Side-chain changes in a minibinder against an Oscillatoriales phosphorylase

The target is a phosphorylase from Oscillatoriales, possibly one domain of the full protein. Its site is mostly helical, with a hydrophobic surface beside a group of basic side chains. A 75-residue minibinder addresses it with its first two helices and the loop between them.

Target sequence: MATSPPIQPQIDTILVPQGIEFRKVSRGLWATGQTQCRVVSIPLGSQGLTRFLDQWLGAQEQKNYPQNVVLMGLCGSLSPEIQGGNVVIYQGCTGRIGHRSDFVQRCNPELTDCIEQKLHAVAVVKTIQRVQGFTSDRVISSAQEKQQIHQIYQADVVDMEGFIVLEHLNSQGISGAILRVVSDGCHQDLPDLNSAIDDDGNLQILPLLTVFLQQPAAAAQLIQGSIKALRVLQEITTGLGTQT

Starting binder: MPLKSIFLVIFLIQFFEYFDSDDDDDDYFSDDDEDEFADKAVKLLRAFANNPNDEDFLKEFLDFKNFFFDKFRKR

Backbone model:
């Protein structure tokens, strides 16, 4: 089936959570000299993210309208087969947002295949695992809850943005994909970060300090896994930018 | 609050403020320096978890203080 090569989708936009994730992706892309792909910081929290996406898409002029959008960042594992530092690419994402059970949103398969092919040449990545994602509006802190979500939803990884982003992109006919790096394992308990997140989804420093003082070993493990995953995140972003 | 807890709080405030920002204007750290900052955070938290009176905790905090002043307070 190769009378001529198919036209490969061109990634025009990378969405990435604000903060260090955004900086690592921005540095990774900047190192390539690439100027045709933009990196867009997205806010934390489901309500803030929804408002941002509505405004962001509504503000786009037709000539600059996004067509191939990749959500990048870190995620947690829900599966013993997926370890910290692993690179995962979503086939789809479901979620539990507020009081509703959400339906599955699919990633665009052509864009997903394109990303996987581009990353095949990146030396830092041995394998890319295809996964089903689960999006939560709260941090899933206990290994027990991670295992329950895995069994109930048949999900392999957990994040806080995937379903919301895919829902908005798919509703506008925009091709969406999700590429993430695992920061925490399915057996790992995280600090109770939910007590430090306000109603707008922002981390509050004083409650966060209290959580880290109460759970210093879990905090140390979280930092260690996050820094490892952030290095991989930056490297795979450079890999994406160097492949046309 | 014990003195070690106060030092840990000071460290963690700097850590969170650095890693929560989109802005690279304050980026006096290379990627390797950021990894070292995180490694010091891990070592300090583990020392705090195991023995708050441990002399090793104070040594790790002093190593952080010297690292931080060399990276943020210069230029």
């Amino acid at each position: 089936m190769a009378t001529s090569p198919p036209i490969q989708p061109q990634i025009d936009t990378i969405l990435v959570p604000q903060g260090i994730e955004f900086r690592k992706v921005s540095r990774g892309l900047w190192a390539t000299g690439q100027t045709q792909c933009r990196v867009v910081s997205i806010p934390l929290g489901s309500q803030g993210l929804t408002r941002f996406l509505d405004q962001w898409l509504g503000a786009q002029e037709q000539k600059n309208y996004p067509q191939n959008v990749v959500l990048m960042g870190l995620c947690g594992s829900l599966s013993p087969e997926i370890q910290g530092g692993n690179v995962v690419i979503y086939q789809g994402c479901t979620g539990r947002i507020g009081h509703r059970s959400d339906f599955v949103q699919r990633c665009n398969p052509e864009l997903t295949d394109c990303i996987e092919q581009k990353l095949h040449a990146v030396a830092v990545v041995k394998t890319i695992q295809r996964v089903q994602g689960f999006t939560s509006d709260r941090v899933i802190s206990s290994a027990q809850e991670k295992q329950q979500i895995h069994q109930i939803y048949q999900a392999d990884v957990v994040d806080m943005e995937g379903f919301i982003v895919l829902e908005h992109l798919n509703s506008q006919g925009i091709s969406g994909a999700i590429l993430r790096v695992v920061s925490d394992g399915c057996h790992q308990d995280l600090p109770d970060l939910n007590s430090a997140i306000d109603d707008d989804g922002n981390l509050q420093i004083l409650p966060l300090l209290t959580v880290f003082l109460q759970q210093p070993a879990a905090a140390a493990q979280l930092i260690q896994g996050s820094i490892k995953a952030l290095r991989v995140l930056q490297e795979i972003t450079t890999g994406l930018g160097t492949q046309t | 609050m014990p003195l070690k807890s106060i030092f840990l709080v000071i460290f963690l405030i700097q850590f969170f403020e650095y890693f929560d920002s989109d802005d690279d204007d304050d980026d006096y750290f290379s990627d390797d320096d950021e990894d070292e900052f995180a490694d010091k955070a891990v070592k300090l938290l583990r020392a705090f978890a195991n023995n708050p009176n441990d002399e090793d905790f104070l040594k790790e905090f002093l190593d952080f203080k010297n690292f931080f002043f060399d990276k943020f307070r210069k230029r």

All structures and binding effects here are model predictions, not experimental findings. Each mutant is made from and compared with the reference, the best design so far. Changed residues are always the binder's.

Mutant 1. The binder receives alanine in place of Asp35, serine in place of Leu45, glutamate in place of Arg46 and leucine in place of Phe48. Its predicted grip is greatly loosened, and it cannot be placed reliably. In the reference, these second-helix residues supply a salt bridge to target Arg231, a hydrogen bond to Gln224 and hydrophobic cover from Phe212 to Ala220, all plausibly at risk.

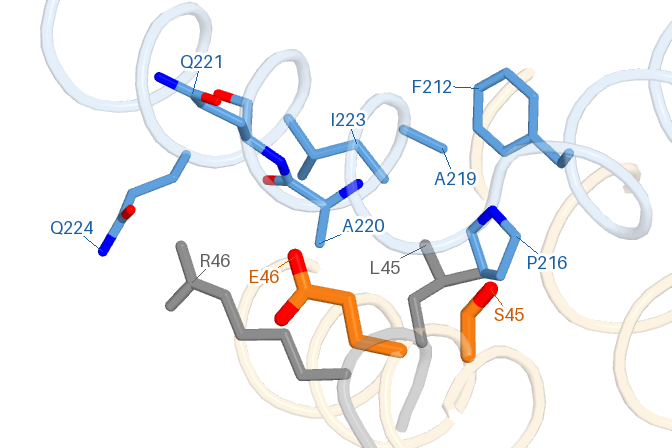
Ser45 and Glu46, laid onto the reference pose near target Phe212, Ala220 and Gln224, with old side chains gray, new ones orange and target residues blue. The close-ups each come from a single predicted structure, whose polar contacts are dashed; the description keeps to bonds found in a majority of the models.

Mutant 2. With methionine in place of Phe16, leucine in place of Phe19, glutamine in place of Glu34 and glutamate in place of Arg46, predicted affinity is severely compromised. No dependable pose emerges. Gln34 lacks the charge that paired with target Arg23, Lys24 and Arg27, and two interface rings disappear, but the effects cannot be separated.

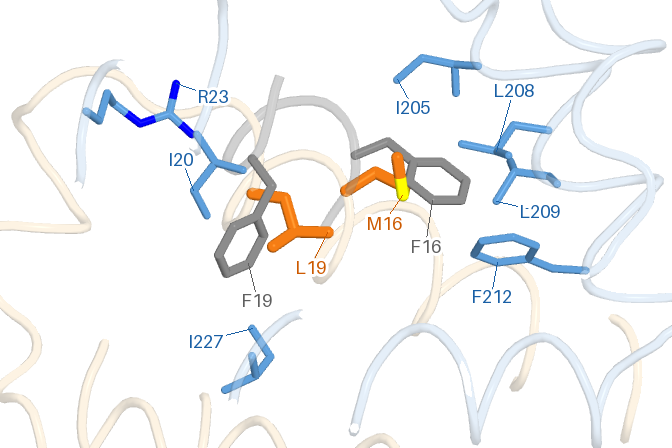
Met16 and Leu19 with target Ile20, Leu208, Leu209 and Phe212.

Mutant 3. Aspartate in place of Ser21, Arg46 and Asn66, with phenylalanine in place of Leu45, likely gives a far poorer binder than the reference. Its position on the target is uncertain. A ring may fit badly where Leu45 meets target Pro216, Ala219 and Ala220, and the already acidic binder gains more negative charge.

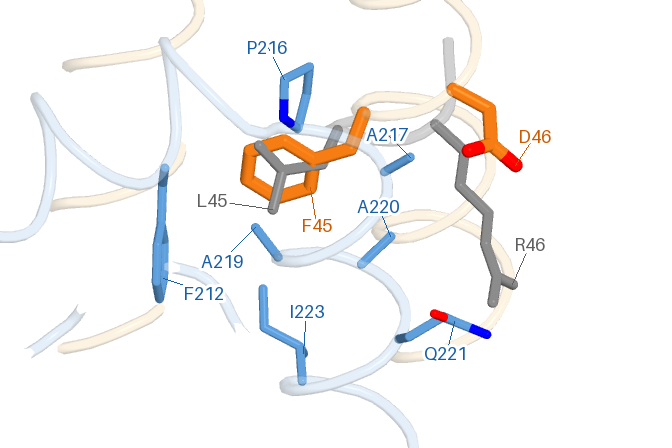
Phe45 and Asp46 with target Phe212, Pro216 and Ala220.

Mutant 4. With lysine in place of Glu17 and glutamine in place of Asp20, both in the first helix, predicted affinity improves. Lys17 only grazes target Ile205, as glutamate did. Gln20 extends a light contact with target Gly19 to Leu203, Ile205 and Leu208, and binder Tyr18 gains a hydrogen bond to Arg23. Removing acids beside a hydrophobic patch may help. This mutant becomes the reference.

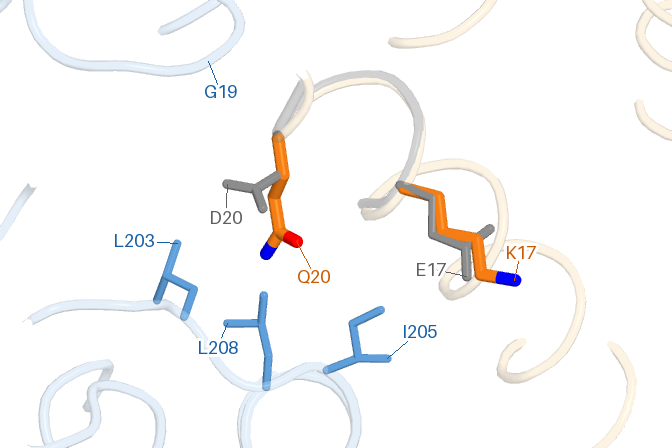
Lys17 and Gln20 with target Gly19, Leu203, Ile205 and Leu208.

Mutant 5. Arginine in place of Leu8, tryptophan in place of Phe15, glutamine in place of Phe16 and valine in place of Ala38 are expected to weaken the complex greatly. The model settles on no trustworthy pose. Polar side chains probably suit neither target Leu213 nor the Leu208, Leu209 and Phe212 patch, while the enlarged residues may crowd Ile223 and Ile227.

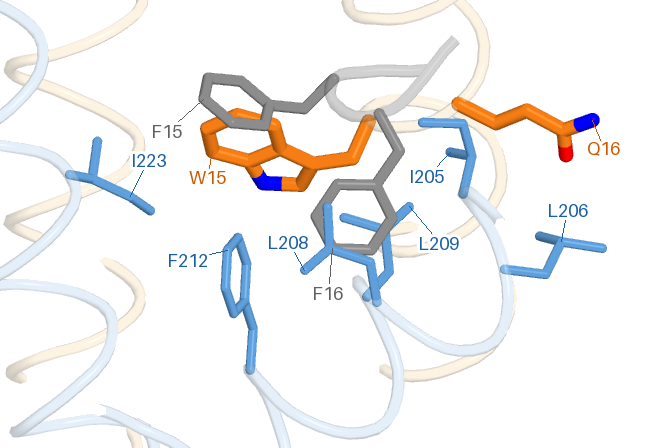
Trp15 and Gln16 with target Leu208, Leu209, Phe212 and Ile223.

Mutant 6. The binder takes phenylalanine in place of Leu12, asparagine in place of Asp22 and Asp31, and alanine in place of Val42. Its predicted grip tightens. Phe12 keeps target Leu209 but loses Phe212, and binder Ile13 shifts to Ile205 and Leu206. Asn22 retains hydrogen bonds to target Ser41 and the Gly19 backbone, while Asn31 exchanges salt bridges to Lys24 and Arg27 for hydrogen bonds. Ala42 keeps valine's partners. These contacts do not clearly explain the gain. All four changes carry forward.

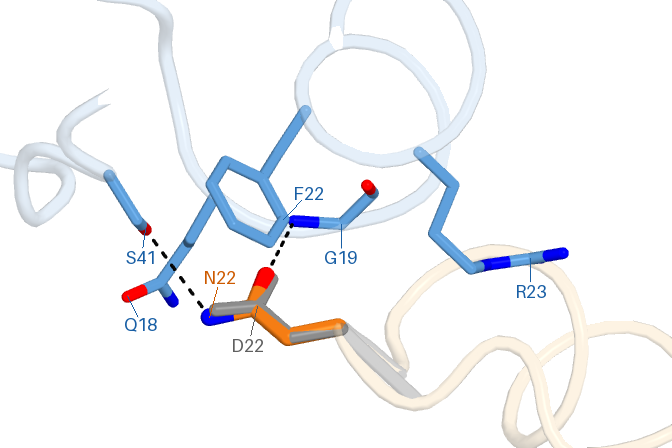
Asn22 with target Gln18, Gly19, Phe22 and Ser41.

Mutant 7. With alanine in place of Val9, methionine in place of Phe29, threonine in place of Ser30 and glutamate in place of Asp35, computed affinity is improved. Glu35 keeps the salt bridge to target Arg231 and also rests against Ile227, a possible benefit of its longer chain. Ala9 largely withdraws from target Leu209, and the two new loop residues make no lasting contact. This mutant becomes the reference.

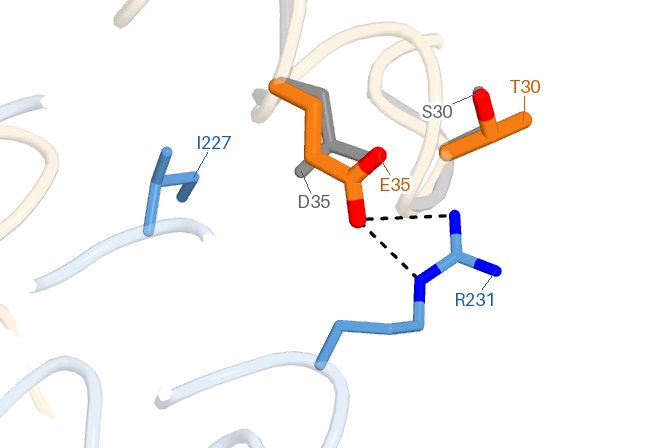
Thr30 and Glu35 with target Ile227 and Arg231.

Mutant 8. Leucine in place of Phe19 and valine in place of Asp27 likely make a poorer binder. Leu19 preserves both the backbone hydrogen bond and the packing with target Ile20, and loop position 27 stays off the target. Binder Ala42 loses target Ile223, but the contacts offer little explanation. The reference stands.

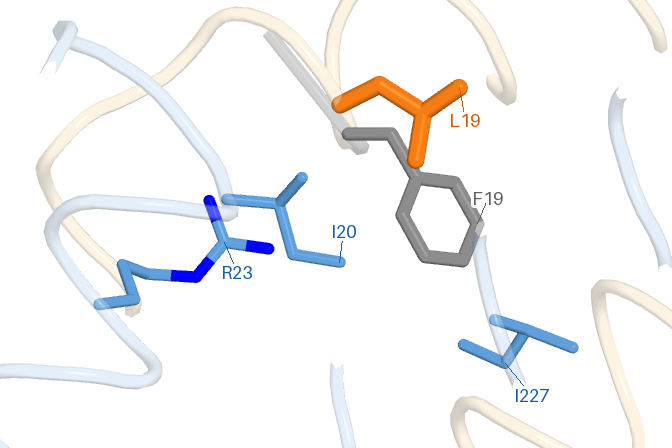
Leu19 with target Ile20, Arg23 and Ile227.

Mutant 9. With valine in place of Leu8, serine in place of Asn31, methionine in place of Ala42 and phenylalanine in place of Leu45, predicted affinity declines sharply. Val8 still meets target Leu213, but Ser31 loses Lys24, and Phe45 trades Pro216 and Ala219 for Ile223. Binder Phe15 loses that same Ile223 as first-helix contacts rearrange, suggesting that extra bulk at 42 and 45 disturbs the fit.

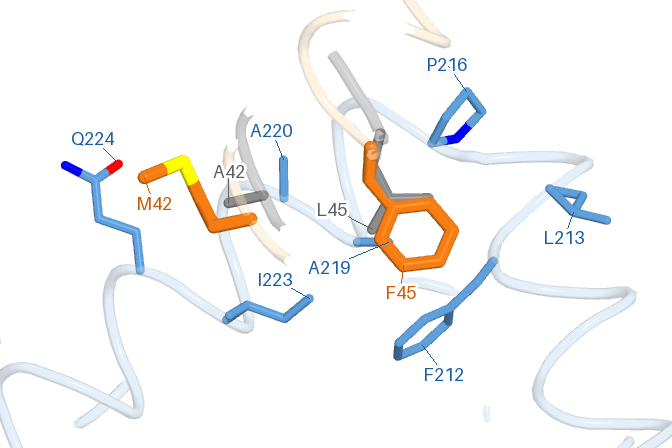
Met42 and Phe45 with target Phe212, Pro216, Ala220 and Ile223.

Mutant 10. Leucine in place of Phe19 and aspartate in place of Asn51 are expected to leave the complex about as stable as before. Leu19 again holds target Ile20, and loop position 51 remains out of contact. Leucine thus seems tolerated, which points tentatively to Val27 as the liability in mutant 8. The reference is kept.

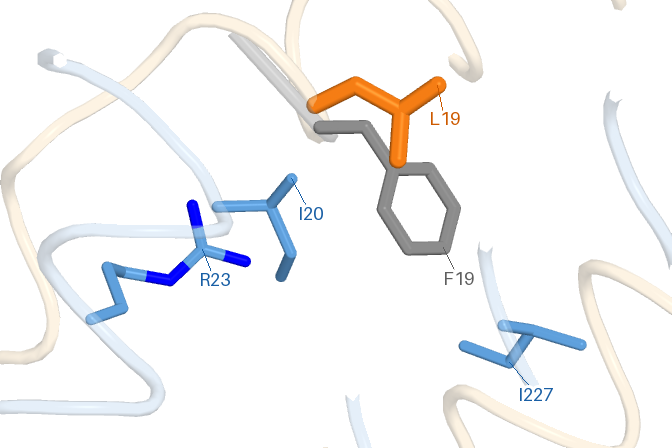
Leu19 beside target Ile20, Arg23 and Ile227.

Mutant 11. The binder is altered by glutamate in place of Tyr18 and asparagine in place of Asp39. Its modelled grip is much loosened. Glu18 forms a salt bridge with target Arg23 but gives up tyrosine's packing against it, while Asn39 stays peripheral. Contacts with target Leu206 and Ile223 also lapse. The ring may be worth more here than another charge pair.

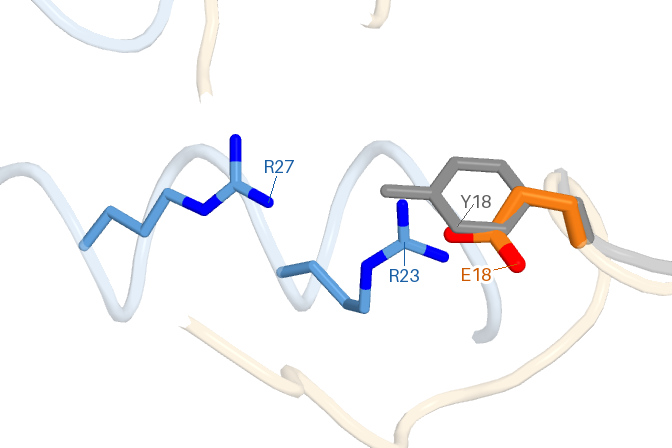
Glu18 with target Arg23 and Arg27.

Mutant 12. With tryptophan in place of Phe19, proline in place of Asp24, histidine in place of Asn31 and glutamine in place of Glu35, predicted affinity is compromised. Trp19 reaches additional target residues: Ser226, Ile227 and Leu230. However, Pro24 and Gln35 forfeit salt bridges to Arg23, Arg27 and Arg231, and His31 loses asparagine's hydrogen bonds. The polar losses probably outweigh the added packing.

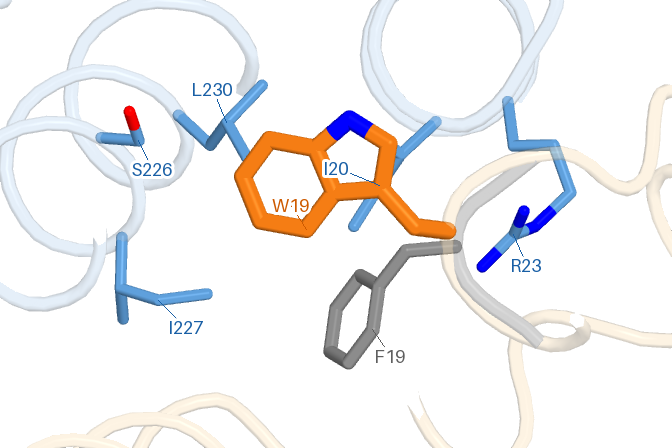
Trp19 with target Ile20, Ser226, Ile227 and Leu230.

Mutant 13. Leucine in place of Ile13, asparagine in place of Glu34, aspartate in place of Glu35 and glutamate in place of Arg46 likely yield a far poorer binder. Asn34 loses the salt bridges to target Arg23, Lys24 and Arg27, and Glu46 leaves Ala220 and Gln224. Asp35 keeps Arg231 but not Ile227, and Leu13 releases Leu206. Several losses may add up.

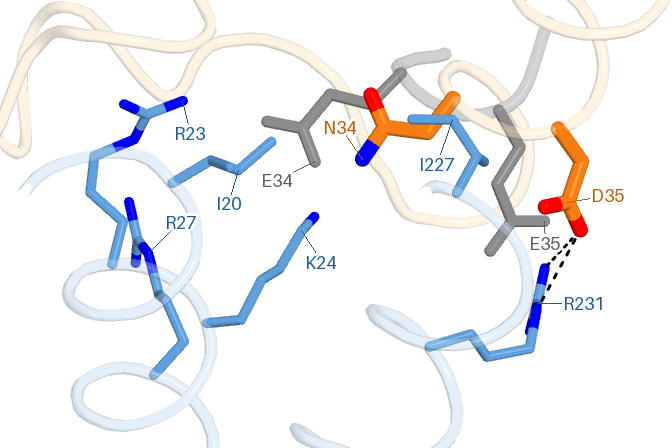
Asn34 and Asp35 with target Arg23, Lys24, Arg27 and Arg231.

Mutant 14. With lysine in place of Ile13, alanine in place of Phe16, tyrosine in place of Gln20 and asparagine in place of Phe48, predicted affinity falls steeply. Ala16 no longer reaches target Leu208, Leu209 or Phe212, while Lys13 and Asn48 only brush their former hydrophobic patches. Tyr20 lacks the hydrogen bond that Gln20 makes to the target's Leu203 backbone in the reference. Lost hydrophobic burial is a likely cause.

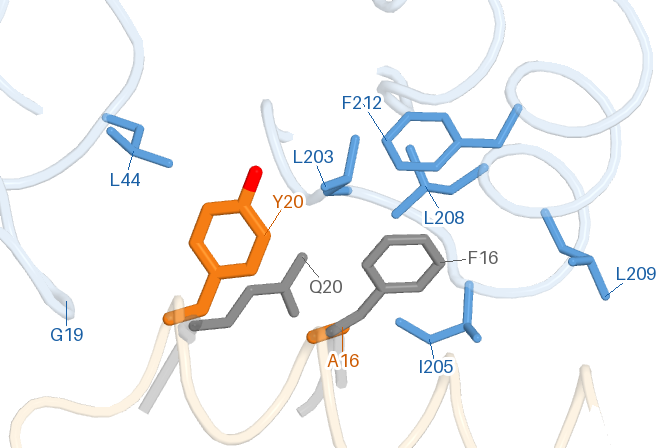
Ala16 and Tyr20 with target Leu203, Ile205, Leu208 and Phe212.

Mutant 15. Tyrosine in place of Phe12, leucine in place of Phe19, asparagine in place of Ser21 and glutamate in place of Ala42 are expected to weaken the complex greatly. Tyr12 and Leu19 keep their partners, and Asn21 gains a backbone hydrogen bond to target Arg23, but binder Tyr18 loses its side-chain hold there. Glu42 bonds to target Gln224 yet leaves Ile223, and its charge may be costly on this largely apolar surface.

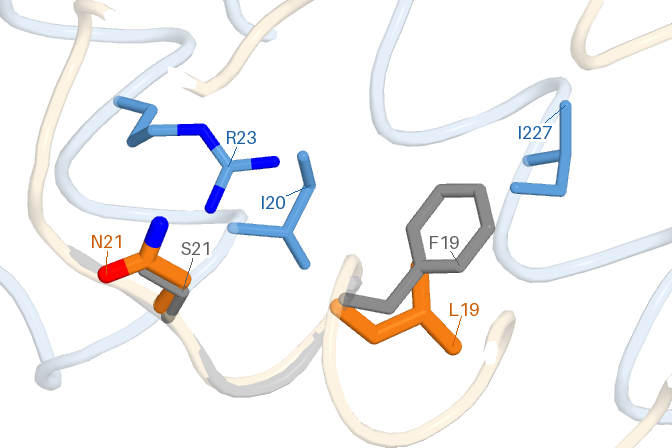
Leu19 and Asn21 with target Ile20, Arg23 and Ile227.

Mutant 16. The binder receives tyrosine in place of Phe15 and glutamate in place of Phe72. Its predicted grip loosens. Tyr15 still lies against target Ile223, and position 72, in the third helix, remains off the interface. Binder Asp24 loses its salt bridges to target Arg23 and Arg27, perhaps through an indirect shift that neither change readily explains.

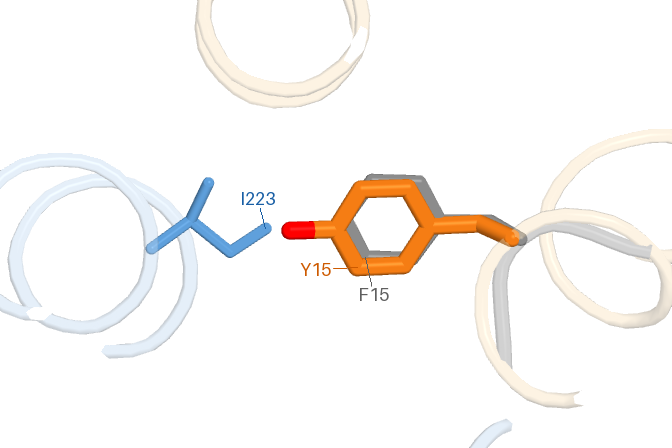
Tyr15 with target Ile223.

The best design is mutant 7, which accumulates the changes of mutants 4, 6 and 7. It is predicted to bind far better than the starting binder, with a confidently modelled interface.

Final binder: MPLKSIFLAIFFIQFFKYFQSNDDDDDYMTNDDEEEFADKAAKLLRAFANNPNDEDFLKEFLDFKNFFFDKFRKR

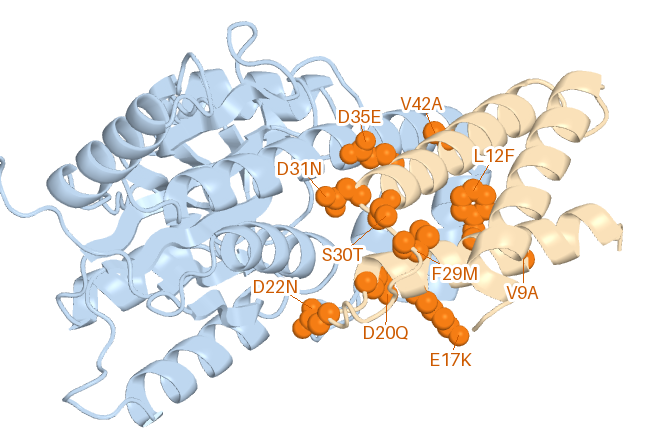
The final complex, with the target pale blue, the binder pale orange and side chains that differ from the start as orange spheres.

Because changes come in groups, individual preferences remain inferences. The predictions favor hydrophobic binder residues at 8, 12, 13, 15, 16, 45 and 48 over the target surface from Ile205 to Ile223, notably phenylalanine at 16 and leucine at 45. They also favor phenylalanine or leucine at 19 against target Ile20, and a small apolar residue at 42.

At the target's basic residues, they favor Tyr18 against Arg23, acids at 24 and 34 for the group of Arg23, Lys24 and Arg27, and Glu35 for Arg231. Neutral amides serve at binder positions 20, 22 and 31, and Arg46 pairs with target Gln224. The changes to avoid, on these predictions, are polar or much smaller residues on the hydrophobic face, extra bulk at 42 and 45, an acid at 18 or 46, and loss of charge at 24, 34 or 35.